Interviewer: The target is a MarR family transcriptional regulator, with this sequence: MTEDELFNRRTLGMRMAMVVRQWRAIIDDAVTDTGLTQSSWTVMMQLSLLGDNVSVSELAEVQGIELPPLMRTLAQLEKQGYLLRTISPYDKRCRLLQLTPKGRALLQTLTEVIEACQQRVTQNIPAADMDTFSNTLNQLACNMRHLRK

The starting design is an 84-residue minibinder: RRRRRRRRRRLQRLFDRELFQFFSRFYRFVERFRRRHGGGNSRESRRAIFFNFLVRMSNFLKDNSELFDLLEEEEEEEEEEEEE

Predicted structure:
Amino acid sequence: MTEDELFNRRTLGMRMAMVVRQWRAIIDDAVTDTGLTQSSWTVMMQLSLLGDNVSVSELAEVQGIELPPLMRTLAQLEKQGYLLRTISPYDKRCRLLQLTPKGRALLQTLTEVIEACQQRVTQNIPAADMDTFSNTLNQLACNMRHLRK
Amino acid sequence: RRRRRRRRRRLQRLFDRELFQFFSRFYRFVERFRRRHGGGNSRESRRAIFFNFLVRMSNFLKDNSELFDLLEEEEEEEEEEEEE
Repeated sequence: MTEDELFNRRTLGMRMAMVVRQWRAIIDDAVTDTGLTQSSWTVMMQLSLLGDNVSVSELAEVQGIELPPLMRTLAQLEKQGYLLRTISPYDKRCRLLQLTPKGRALLQTLTEVIEACQQRVTQNIPAADMDTFSNTLNQLACNMRHLRK
Repeated sequence: RRRRRRRRRRLQRLFDRELFQFFSRFYRFVERFRRRHGGGNSRESRRAIFFNFLVRMSNFLKDNSELFDLLEEEEEEEEEEEEE
């Protein structure tokens, strides 16, 4: 049985998981020269989308992970000089995240690399099909959320 | 054999349960993101939502790597046995 035939016999959930794992591996290979782990480059990219002064709690929720592993990744990035953690002037229990100039320079490199990977992964897929896939994915998530009540 | 099929079905049910929880959390993110960004229907918003899905799914797979790998191995072994 070919690999394509084996893939098609998997459930939809398993196929999504397999595709995402392969995409992650492609990005991890492409960012190897930066020395960042998957946990690190995903944090950097999410900070780009959220902007400065995101709380650690907000980032954990956006990432979909627990605080302890996120704190380890943040400590590593801070040690490498890519970000700073500060206490919020408005809530001393809140930690805010800011990229350093070194972190912003790295982020520009990551963005270029990740966008190139996305173009390669989606080559020969019409933009309309990608839009339809995104909408379907969102609707699946909505349906599952409502069934869990 | 039947024992192997029962183990695979149990692993599949465990994985499906975790995946449902994953999608519930992702939907909550999408709802909040759309409220903050004027409904979230722009191309930029959809790309950001899709990127967030990939990040969340990658973290989910990392957190459930043993379960996912075991399930993948069981399915491959069952299919090899069926080829005889």

Designer: None of these binders has been made or tested, so every structure and binding effect is a prediction.

Interviewer: The first candidate edits the binder with F53->Y + E76->D. Is it a better binder than the start?

Designer: No, it is predicted to be poorer. Both edits sit in helix 2, one adding a hydroxyl to a ring and the other shortening an acidic side chain. Neither design can be placed reliably on the target, so contacts cannot explain the drop. The start remains our reference, the best design so far.

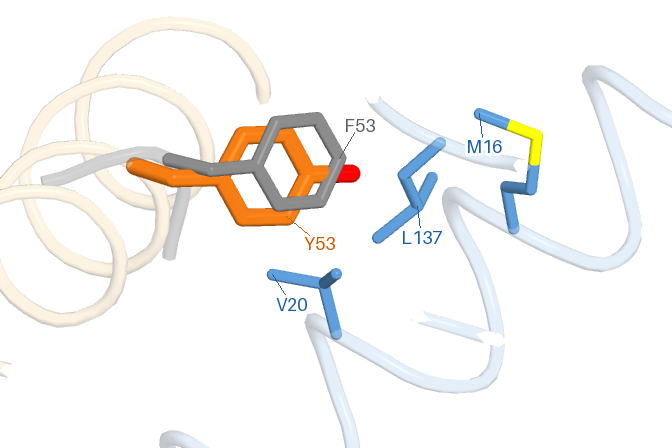
F53->Y is shown with target M16, V20 and L137, with the old side chain gray, the new one orange and target residues blue. Only one of the repeated predictions is pictured each time, with dashes for its possible hydrogen bonds; only those that persist from model to model count as bonds in the text.

Interviewer: Does N52->Q + E79->A undermine the reference?

Designer: No, predicted binding keeps pace. In helix 2, Q52 hydrogen-bonds to target Q46 and rests against L49, while A79 touches target M1. These contacts bring no clear advantage, so the edits are not kept.

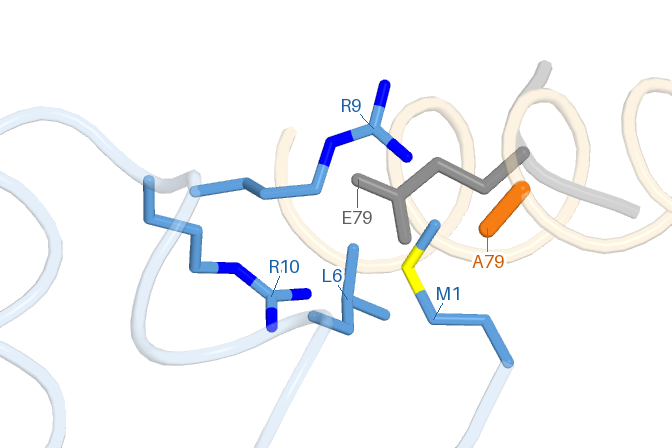
E79->A is shown with target M1, L6, R9 and R10.

Interviewer: Is binding up, down or flat after L54->Y + E75->I?

Designer: Up, by prediction, and the binder now has a defined placement. From helix 2, Y54 lies against target V20, W23, R24, I27 and W41, a largely nonpolar patch that plausibly suits a broad ring. I75 replaces a charge with hydrocarbon beside target R10 and M14. Either edit could be responsible, and both enter the reference.

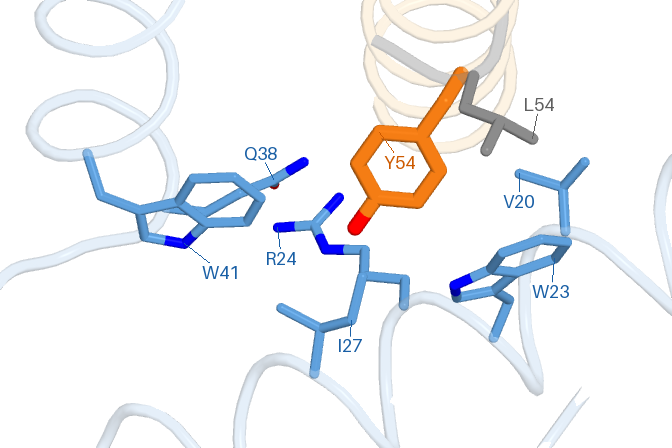
L54->Y is shown with target V20, W23, R24, I27 and W41.

Interviewer: What does F23->A + Y54->I do to affinity?

Designer: It reduces predicted affinity. In the reference, F23 on helix 1 meets target M16, A141 and M144, while Y54 covers the patch around target W23. With both rings gone, the binder has no dependable placement, perhaps because the smaller side chains leave gaps.

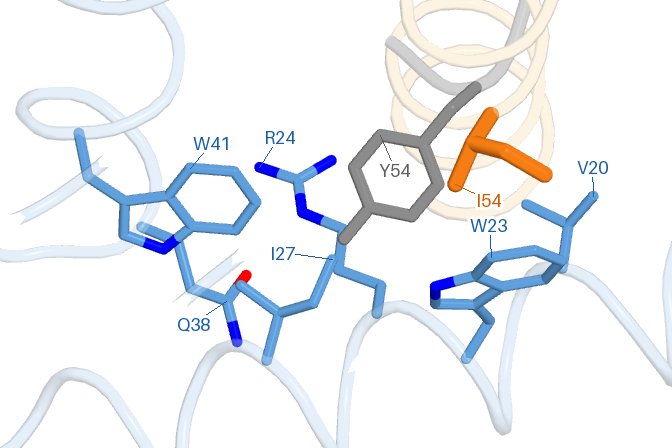
Y54->I is shown with target V20, W23, R24, I27 and W41.

Interviewer: Is K62->R + S65->G enhancing, neutral or detrimental for affinity?

Designer: Neutral, as modelled. K62 in helix 2 sits near the like charge of target R24. Arginine stays positive and only grazes target R24, S39 and I65. Binder position 65 hardly reaches target R21 as either serine or glycine. Little changes, and the reference stays.

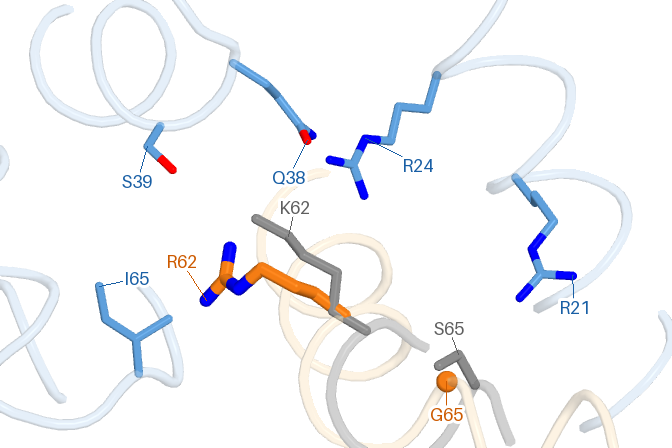
K62->R + S65->G is shown with target R21, R24, S39 and I65.

Interviewer: Is the F15->A + R56->K candidate a better binder than the reference?

Designer: No, it is expected to be poorer, and its placement becomes uncertain. F15 on helix 1 had covered target M14, and R56 on helix 2 had hydrogen-bonded to the backbone of target E61. Alanine lacks the ring's reach, and lysine may not reproduce arginine's bonding geometry.

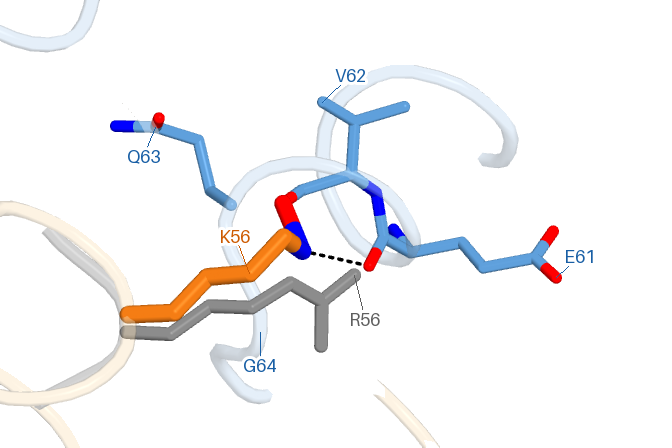
R56->K is shown with target E61, V62, Q63 and G64.

Interviewer: Does F53->M + F68->A undermine what the reference does well?

Designer: Yes, predicted binding falls sharply. In the reference's helix 2, F53 touches target L137, and F68 nestles among target M14, A17, M18 and R21. The candidate has no reliable binding position. Losing rigid nonpolar surface is a likely cause, though the edits cannot be separated.

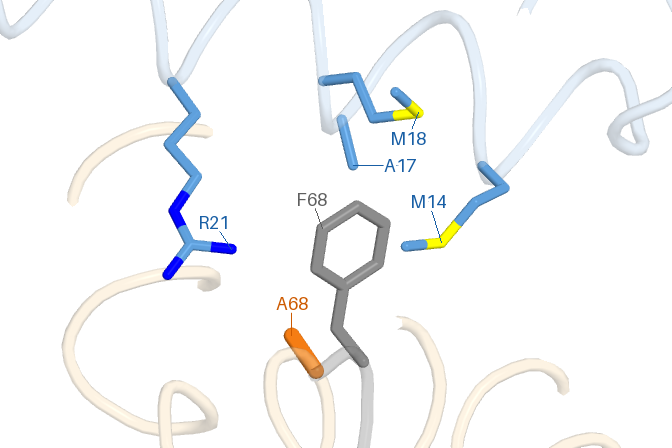
F68->A is shown with target M14, A17, M18 and R21.

Interviewer: Up, down or flat after L19->S + I75->Q?

Designer: Computed binding is down. L19 on helix 1 had rested on target G13, and I75 against target R10 and M14. Polar replacements probably suit these surfaces less well, but the candidate's placement is too uncertain to show new contacts.

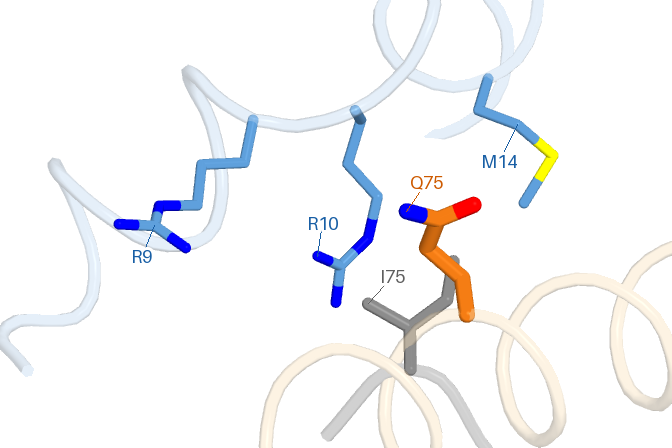
I75->Q is shown with target R9, R10 and M14.

Interviewer: How does F23->Y + E82->M affect affinity?

Designer: It reduces modelled affinity, leaving no trustworthy arrangement of the complex. Tyrosine brings a hydroxyl to a ring that faced nonpolar target M16, A141 and M144. Near the end of helix 2, methionine cannot keep the salt bridge from E82 to target R9. Either could be costly.

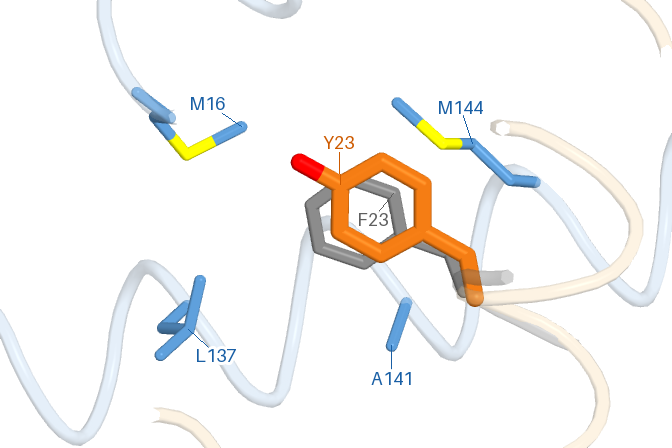
F23->Y is shown with target M16, L137, A141 and M144.

Interviewer: How would you classify R47->K + E79->A: enhancing, neutral or detrimental?

Designer: Enhancing, in the prediction, and both helix 2 edits are kept. R47 had a salt bridge to target E115, which K47 only brushes. E79 had touched target L6 and paired with R10, whereas A79 meets target M1 and R9. Binder E83 also reaches target M1, while I75 leaves target R10. The like-charge encounter of binder K62 with target R24 disappears, but another arises between binder R28 and target R148. These mixed changes do not readily explain the gain.

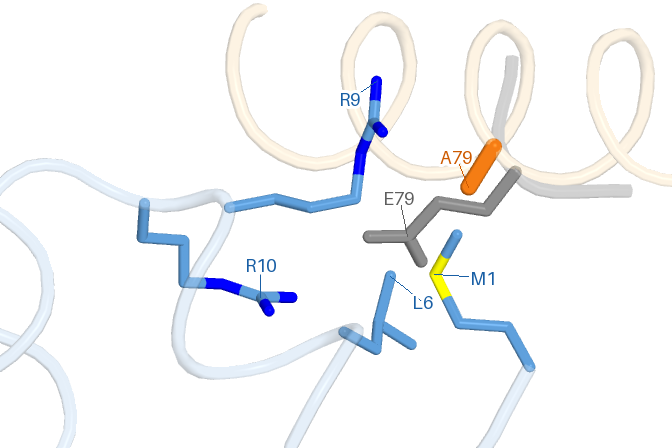
E79->A is shown with target M1, L6, R9 and R10.

Interviewer: Does F26->Y + V30->I + N52->T make a better binder than the reference?

Designer: Yes, a far better one by prediction. On helix 1, Y26 keeps the ring's contact with target A141 and adds a hydrogen bond to target N138. I30 also reaches that asparagine, where valine had no lasting contact. T52 trades a hydrogen bond to the backbone of target V62 for one to target Q46, while still touching V62. Binder F20, F23 and S24 gain contacts too, suggesting that helix 1 sits more snugly. The edits share the credit and all carry forward.

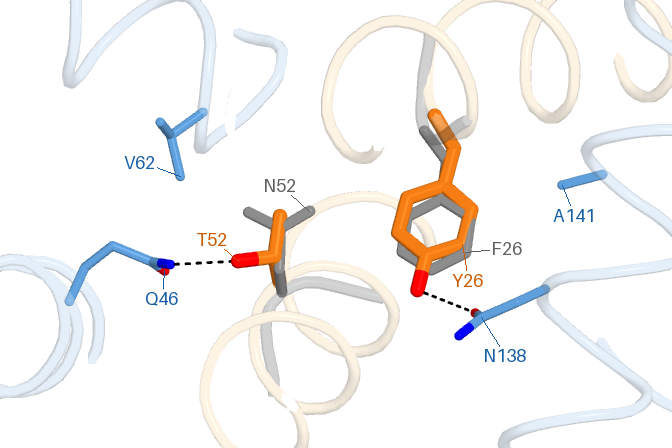
N52->T + F26->Y is shown with target Q46, V62, N138 and A141.

Interviewer: Does F33->Q + F51->I + E78->A undermine that reference?

Designer: Yes, severely, as modelled. F51 on helix 2 spans target W41, T42, M45, Q46 and L49, but isoleucine retains only M45 and L49. F33 on helix 1 rests on target L50, whereas glutamine merely skims L49. Binder position 78 stays marginal, and Y26 loses its hydrogen bond. Reduced aromatic coverage probably matters, and a salt bridge from binder K47 to target E115 does not compensate.

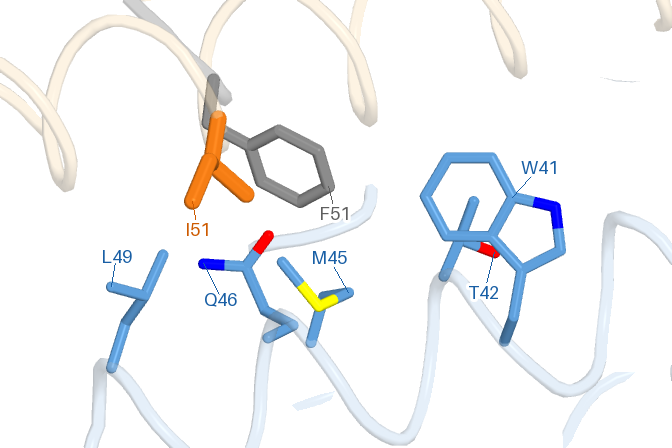
F51->I is shown with target W41, T42, M45, Q46 and L49.

Interviewer: Is binding up, down or flat with N64->H + E72->D?

Designer: Predicted binding is up, so both helix 2 edits join the reference. Position 64 has no persistent target contact before or after. The shorter D72 keeps the salt bridge to target R10 but gives up glutamate's packing against R10 and M14. The contacts leave this improvement unexplained.

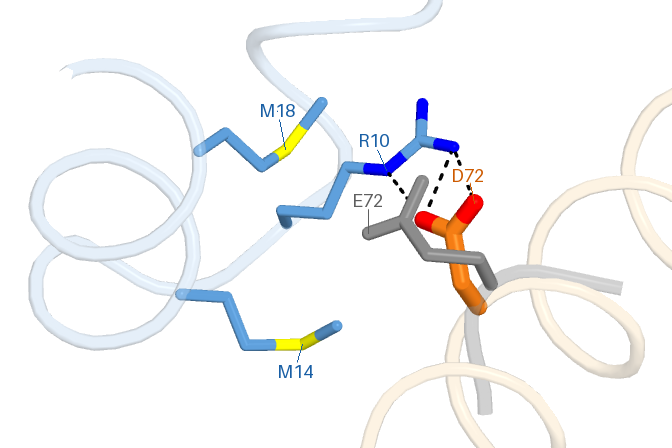
E72->D is shown with target R10, M14 and M18.

Interviewer: What happens to affinity with I49->F + I75->E?

Designer: It is predicted to drop. In helix 2, I49 only grazes target N138, and phenylalanine finds no steady partner. E75 still touches target R10, but forms no salt bridge and loses M14, suggesting that hydrocarbon fits better here. Binder F50, M57 and K62 also lose contacts.

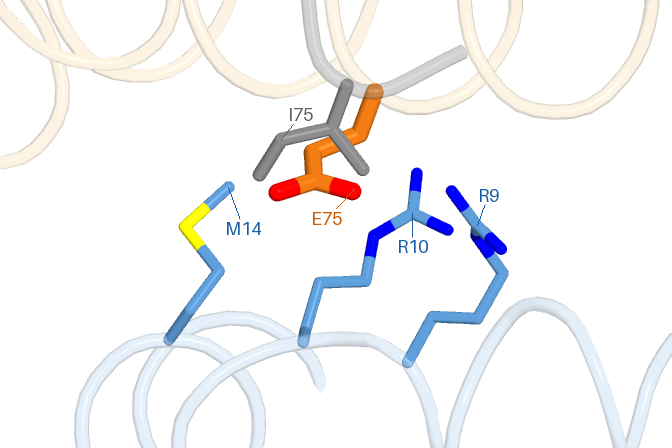
I75->E is shown with target R9, R10 and M14.

Interviewer: Is F20->Q + F68->Y enhancing, neutral or detrimental?

Designer: Detrimental to computed affinity. F20 on helix 1 lies against target M144 and R148, and glutamine keeps only R148. Y68 retains the ring's neighbours, target M14, A17, M18 and R21. The cost could come from the lost methionine contact or from placing a hydroxyl in mostly nonpolar surroundings.

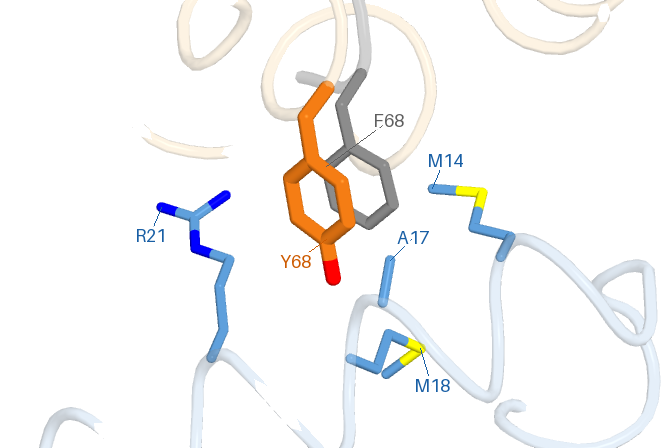
F68->Y is shown with target M14, A17, M18 and R21.

Interviewer: Is the R56->L + F68->Y candidate a better binder than the reference?

Designer: No, it is modelled as poorer. Y68 again keeps the same neighbours. R56 hydrogen-bonds to the backbone of target E61 and V62 and lies along V62 and Q63. Leucine's side chain cannot donate those bonds and scarcely reaches that stretch, which may explain the decline. Binder F50 and E76 also lose contacts.

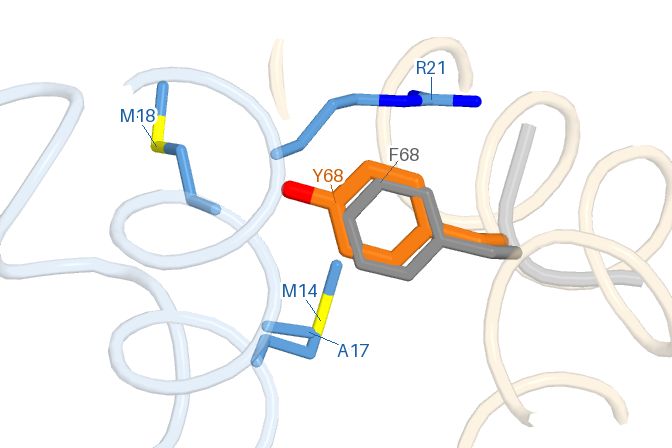
F68->Y is shown with target M14, A17, M18 and R21.

Interviewer: Does F23->W + F68->Y + D72->I undermine the reference?

Designer: Yes, the predicted loss is large. W23 keeps the same partners, Y68 loses target A17, and I72 exchanges the salt bridge to target R10 for contact with M14. Binder R46 gains a salt bridge to target D131, but Y26 loses its bond to target N138. The bulkier tryptophan may shift helix 1, though no edit is isolated.

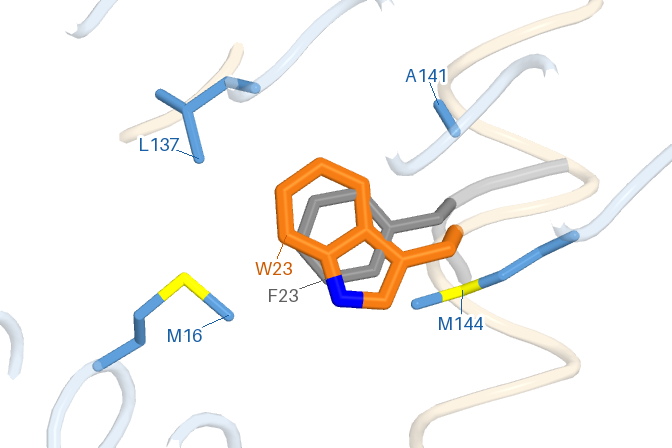
F23->W is shown with target M16, L137, A141 and M144.

Interviewer: Up, down or flat after F20->H + L61->F?

Designer: Far down, by prediction. H20 keeps target M144 but loses R148. On helix 2, L61 touches target A17 and R21, while the larger phenylalanine meets M16, A17 and V20. Binder Y26 and I30 both lose target N138, and Y26 also leaves target A141, so the edits may disturb how helix 1 sits.

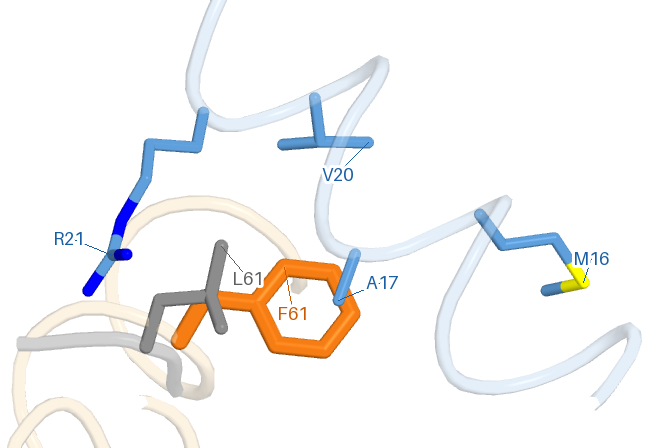
L61->F is shown with target M16, A17, V20 and R21.

Interviewer: What does Q21->W + S58->I do to affinity?

Designer: It leaves expected affinity about the same. On helix 1, W21 rests against target R148, which glutamine hardly reached. On helix 2, I58 replaces serine's hydrogen bonds to target R24 and Q38 with packing. Binder Y54 gains a bond to the backbone of target R24, while binder F50 and K62 lose contacts. The changes seem to cancel, and the reference stays.

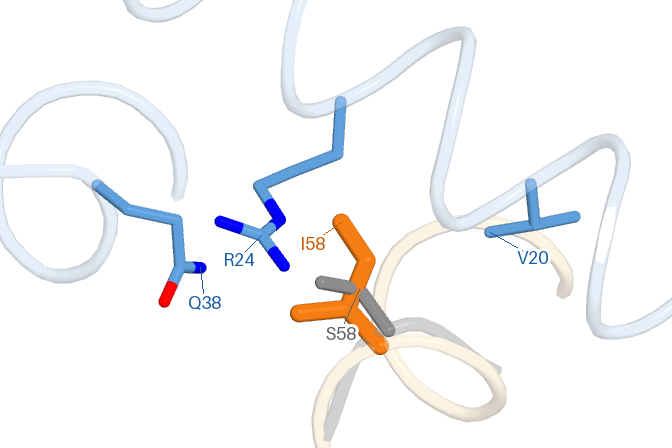
S58->I is shown with target V20, R24 and Q38.

Interviewer: Which design is best overall?

Designer: The one carrying L54->Y + E75->I, R47->K + E79->A, F26->Y + V30->I + N52->T, and N64->H + E72->D. It has a confidently modelled interface and is predicted to bind far better than the start. Its sequence is: RRRRRRRRRRLQRLFDRELFQFFSRYYRFIERFRRRHGGGNSRESRKAIFFTFYVRMSNFLKDHSELFDLLDEEIEEEAEEEEE

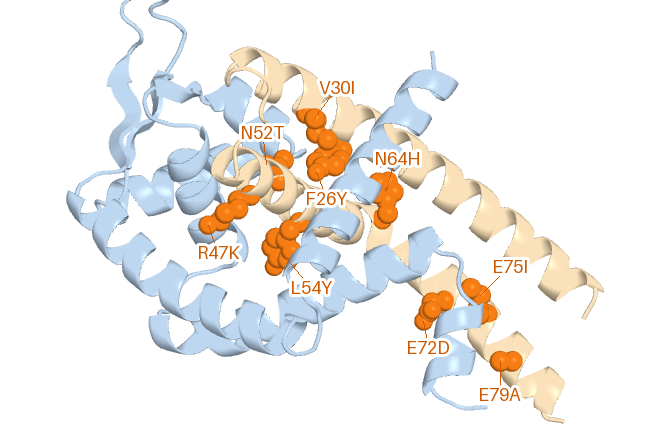
The whole final complex shows the target in pale blue and the binder in pale orange, with side chains that differ from the start as orange spheres.

Interviewer: What does this target want from a binder?

Designer: The predictions favor broad nonpolar coverage from both helices. On helix 1, that means phenylalanines at 20 and 23 around target M144. On helix 2, it means F51 against the target's W41 to L49 stretch, Y54 beside target W23, L61 at target A17, and F68 and I75 around target M14.

They also favor well-placed polar groups around that core: Y26 bonding to target N138, T52 to target Q46, R56 to the backbone of target E61 and V62, and acidic residues at 72 and 82 facing target R10 and R9.

They disfavor shrinking the core rings, making position 75 polar, or replacing R56. Extra bulk is no sure help either, since candidates with tyrosine or tryptophan at 23, phenylalanine at 61, or tyrosine at 68 all fare worse. Because every candidate combines edits, each preference for a single position remains an inference.